Designing a minibinder against an ACT domain-containing protein

The target is an ACT domain-containing protein from unclassified Chloroflexota.

Target sequence: MAKQFVVQLENRPGELAHLAHAFAARGVNIQHVGCIGAGPLACMFVTTDDDAAARRILHGMGHEFIEGLPVIVEVEDRPGGLADVTAKLAAAGVNITGMLEVGRRPGVVDITFCVDDEAKARDALGLELEQPVGVGN

Starting binder sequence: NSKMEEIYQLLLQMLQAARNNDEDAAEELAYRLVEVGERAGVSEDNLMRKMIDVLYEYADDDPELFRKAYLSLKKHLRKAVARARARR

All structures and binding effects described here are computed predictions, and only experiments could confirm them.

1. The first variant combines F66W and Y70L in helix 4 of the binder, where F66 rests against target G60 and Y70 against target M61. Versus the running best, here the starting design, this variant is predicted to be by far the weaker binder, and it is dropped. It cannot be placed reliably on the target, so its contacts are unknown. Tryptophan may be too bulky beside the glycine, or leucine may cover the methionine poorly, but the two effects cannot be separated.

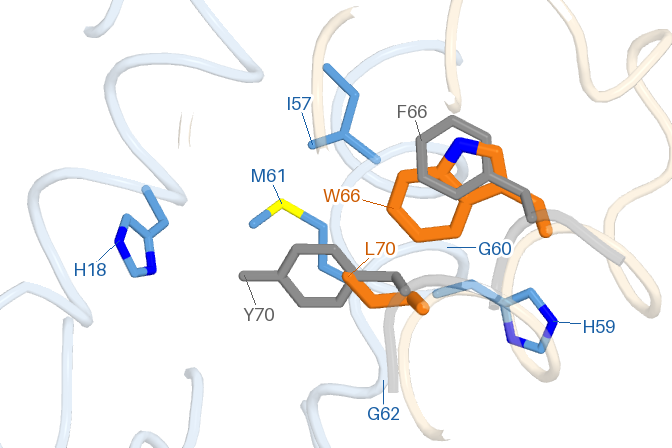
F66W and Y70L laid onto the earlier design's pose near target H18, G60 and M61, with old side chains gray, new ones orange and target residues blue. These views use one predicted model apiece and draw its polar contacts as dashes; the text counts only contacts that most of the models share.

2. N46D puts a negative charge on binder helix 3, at a position with no lasting target contact. The predicted grip on the target neither tightens nor loosens appreciably, so N46 stays. The aspartate finds no steady partner either, which probably explains why exchanging an amide for a similarly sized acid matters little.

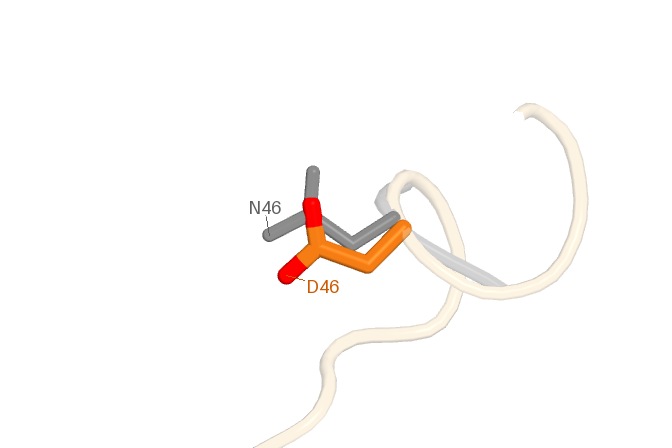
N46D on the binder, with no target residue near enough to be drawn.

3. Y70N replaces the binder's aromatic ring beside target M61 with a short polar amide. With this mutation, the computed affinity falls, and Y70 is retained. The variant has no dependable bound structure. Aromatic rings pair well with methionine's sulfur-containing side chain, so the likely cost is the loss of that broad nonpolar surface.

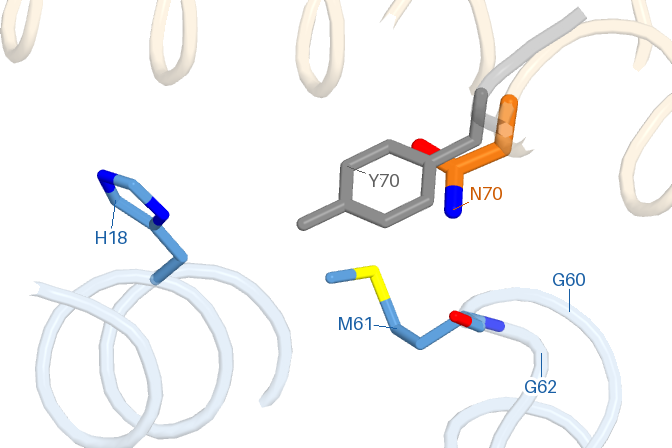
Y70N with target H18, G60, M61 and G62.

4. E64N shortens and neutralizes a glutamate in binder helix 4 that hydrogen-bonds to target H59. Benchmarked against the running best, the variant ranks lower for predicted binding and is set aside. N64 makes no persistent contact with the target. Asparagine can form hydrogen bonds, but it probably lacks the reach or the charge to hold this histidine.

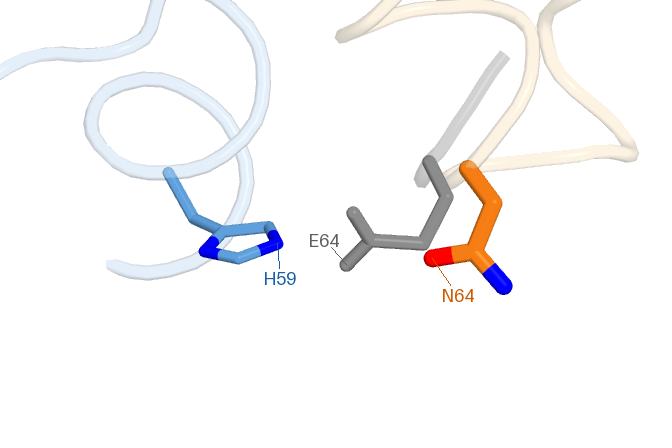
E64N with target H59.

5. I52E and R78Y change binder helices 3 and 4 together. I52 nestles against target H18, H21 and A22, while R78 forms salt bridges with target E10 and E15 and lies along target R12. The pair is predicted to make the binder bind far worse, and neither mutation is kept. No trustworthy placement emerges. Plausibly, glutamate brings a charge into a snug site where it must shed water, while tyrosine gives up the salt bridges, and either could contribute.

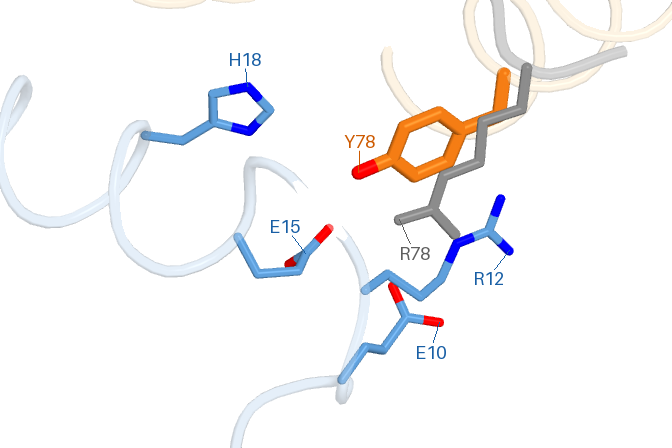
R78Y laid onto the earlier design's pose, with target E10, R12, E15 and H18.

6. R78F changes only the binder arginine that pairs with target E10 and E15 and sits close to the like charge of target R12. Versus the running best, the variant is expected to be the weaker binder, so R78 remains. Its bound arrangement is uncertain. The result suggests that attraction to the glutamates outweighs any repulsion from the target's arginine, and that a neutral ring cannot replace it.

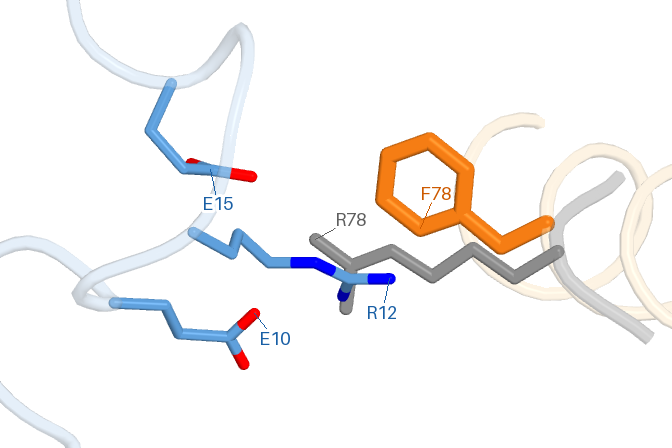
R78F with target E10, R12 and E15.

7. F66M and R78L alter the binder's ring against target G60 and its arginine among target E10, R12 and E15. The modelled grip loosens greatly, and both mutations are discarded. The new contacts cannot be assigned with any confidence. Leucine cannot form salt bridges, which fits the other replacements of binder R78, and flexible methionine may cover the glycine less well than a flat ring does.

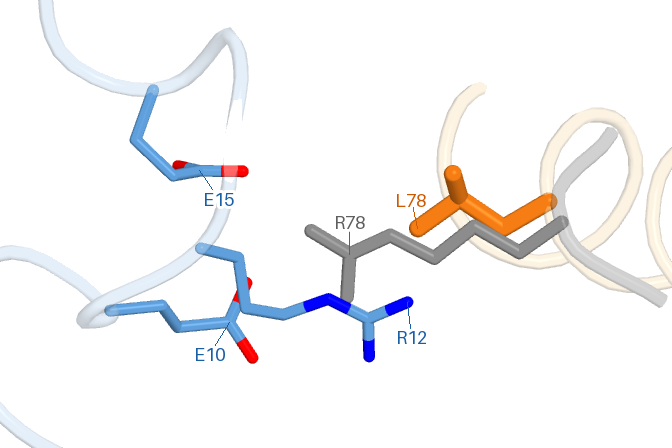
R78L laid onto the earlier design's pose, with target E10, R12 and E15.

8. Y31D and P63D add aspartates to the binder. Y31, in helix 2, has no steady target contact, and P63, in helix 4, only grazes target H59. With these mutations, the predicted affinity rises, and the variant becomes the running best. D31 still has no target partner, but D63 forms a salt bridge with target R56. That charge pair is the most visible explanation, although neither mutation is tested alone and the gain belongs to them jointly.

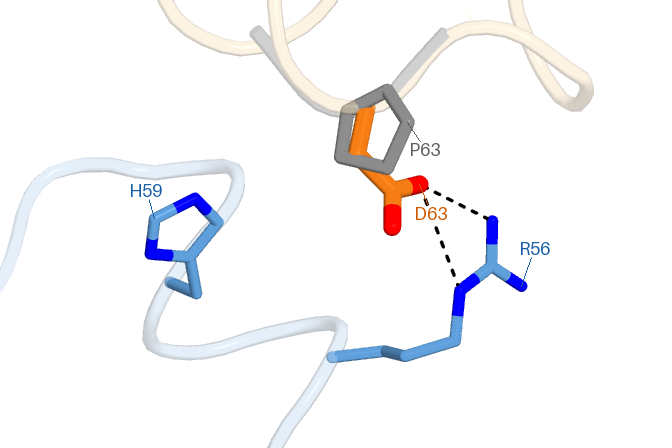
P63D with target R56 and H59.

9. Y8E and D45H come together. Binder Y8, in helix 1, makes no regular contact with the target, while D45, in helix 3, hydrogen-bonds to target H18. The pair is computed to improve binding, and both mutations join the running best. E8 makes no steady contact, and H45 keeps a hydrogen bond to target H18. Elsewhere, binder Y56 loses its hydrogen bond to the backbone of target A22, and binder L71 loses touch with target G62. These contacts do not explain the gain, and neither mutation can be credited separately.

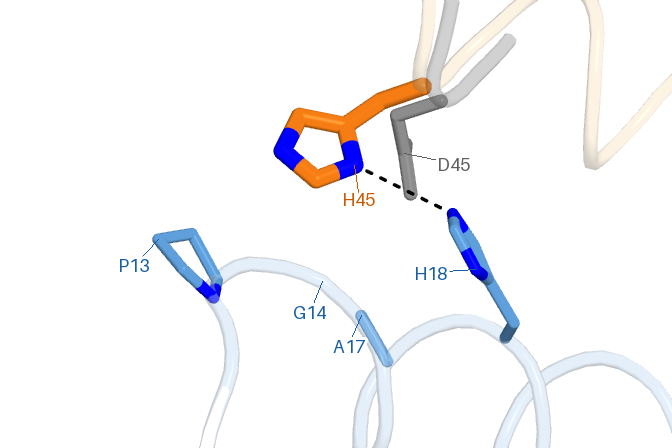
D45H with target P13, G14, A17 and H18.

10. E44D and F66K act on binder helices 3 and 4. In the running best, E44 forms a salt bridge with target R12, and F66 lies against target G60. Benchmarked against that design, the variant ranks far lower for predicted binding and is not carried forward. Its position on the target is unresolved. The shorter acid may miss its partner, and lysine may be a poor substitute for a nonpolar ring, especially near the positive target residues R26 and R56.

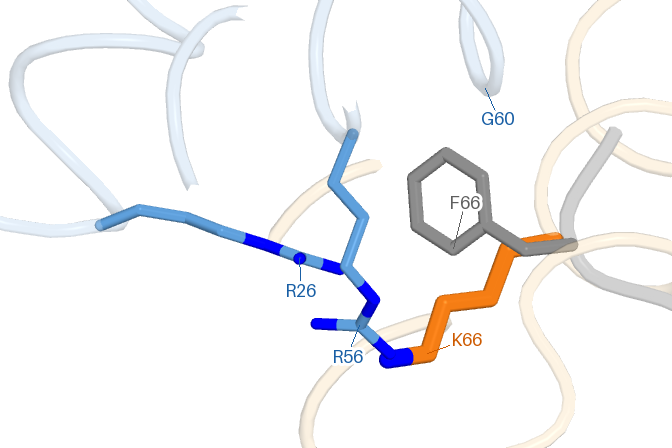
F66K laid onto the earlier design's pose, with target R26, R56 and G60.

11. R49K exchanges one long, positive side chain for another in binder helix 3, where R49 leans against target H21. The mutation makes essentially no difference to predicted binding, and the running best is unchanged. K49 touches the same histidine, which suggests that this contact does not need arginine's guanidinium group.

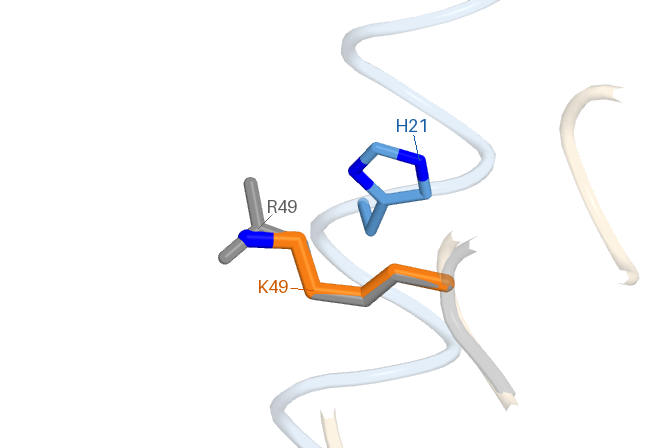
R49K with target H21.

12. R49I replaces that same binder arginine beside target H21 with a branched, nonpolar side chain. Versus the running best, the variant is predicted to be the stronger binder, and it takes over as the running best. I49 keeps the contact with target H21, and the hydrogen bond from binder E64 to target H59, absent from the preceding best, returns. Since lysine changes little, the benefit may come from removing the positive charge or from offering the histidine a more rigid nonpolar surface.

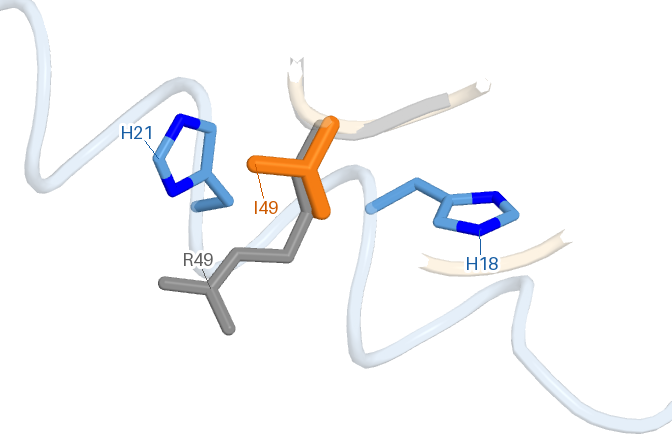
R49I with target H18 and H21.

13. I52V trims one carbon from the binder side chain that fits against target H18, H21 and A22. The computed grip loosens, so I52 is kept. V52 still touches target H21 and A22 but no longer reaches target H18. Being nonpolar is apparently not enough here, as the side chain also seems to need the length to fill the site.

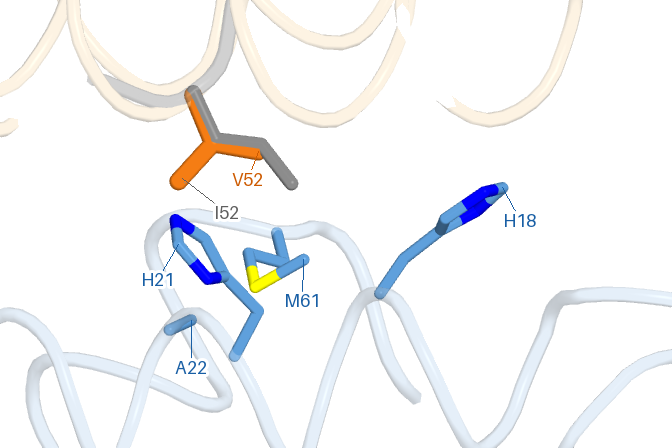
I52V with target H18, H21, A22 and M61.

14. I52S and Y70F change the binder's isoleucine against target H18, H21 and A22 and its tyrosine against target M61. With these mutations, the predicted affinity falls steeply, and neither is adopted. F70 still meets target M61, but S52 loses the isoleucine's contacts and merely brushes target R26. Binder Y56 leaves target A22 and A25, and binder D60 loses its salt bridge to target R26. Meanwhile, binder H45 gains contact with target P13, and binder D61 pairs with target R56. A small polar residue at binder position 52 may let the interface shift, in keeping with the valine result, though a cost from Y70F cannot be excluded.

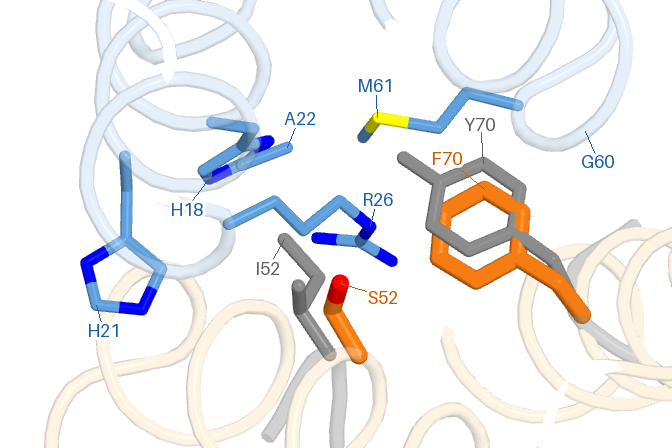
I52S and Y70F with target H18, H21, A22, R26, G60 and M61.

15. E64R and Y70Q both lie in binder helix 4, where E64 hydrogen-bonds to target H59 and Y70 covers target M61. Benchmarked against the running best, the variant ranks much lower for modelled binding and is dropped. There is no reliable complex to inspect. Both positions already fare worse when changed singly to asparagine, so losing the acid and the ring together is a plausible cause.

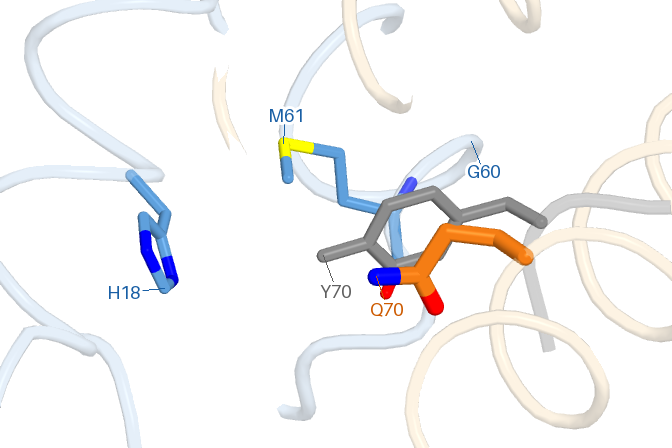
Y70Q with target H18, G60 and M61.

16. D53S and R67Q each remove a charge from the binder. D53, in helix 3, hydrogen-bonds to target H21, while R67, in helix 4, hydrogen-bonds to the backbone of target H59 and lies against target H59 and G60. The pair is predicted to make binding far worse, and the running best stands. Both new residues keep those hydrogen bonds, but Q67 now rests against target G60 and G62, and binder E64 loses its bond to target H59. These modest changes do not fully explain so large a drop. The lost charges may matter, but the share of each mutation is unknown.

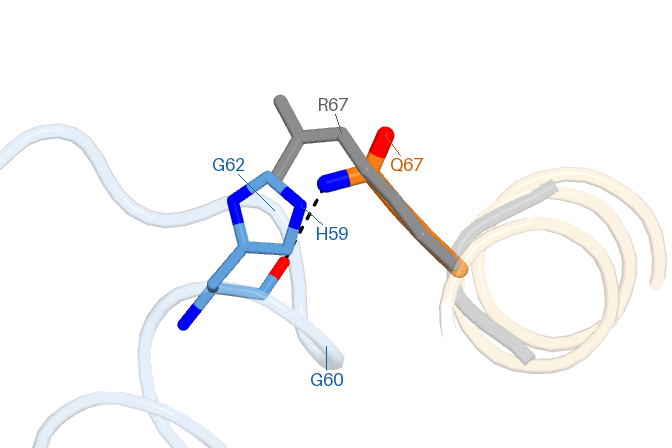
R67Q with target H59, G60 and G62.

The best design overall is variant 12, which carries Y8E, Y31D, D45H, R49I and P63D. It is predicted to bind far better than the starting design, and its interface is modelled with confidence.

Final binder sequence: NSKMEEIEQLLLQMLQAARNNDEDAAEELADRLVEVGERAGVSEHNLMIKMIDVLYEYADDDDELFRKAYLSLKKHLRKAVARARARR

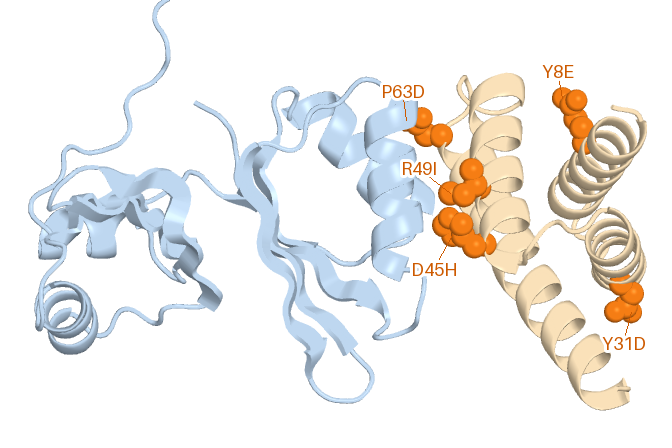
The whole final complex, with the target pale blue, the binder pale orange and the side chains that differ from the start as orange spheres.

Against this target, the predictions favor a largely nonpolar center flanked by complementary charges, carried by binder helices 3 and 4 and the loop between them. On helix 3, they favor isoleucine at position 52 to span target H18, H21 and A22, and isoleucine over arginine or lysine at position 49 beside target H21. Binder H45 and D53 supply hydrogen bonds to target H18 and H21, respectively. On helix 4, the favored design has aromatic rings at positions 66 and 70 against target G60 and M61, with glutamate at 64 and arginine at 67 engaging target H59. The evidence for binder positions 45, 53, 66 and 67 comes only from paired mutations.

At the edges, the predictions favor arginine at binder position 78, facing target E10 and E15, and probably an acid at position 63, facing target R56. Binder M48 and Y56 add close packing, and binder D60 and K74 add salt bridges, though none of these is tested by mutation. The changes to avoid, on the computed evidence, are a smaller or polar side chain at binder position 52, a polar amide at 70, loss of the glutamate at 64 and a neutral residue at 78. Replacing binder F66, or neutralizing D53 and R67 together, also looks unfavorable.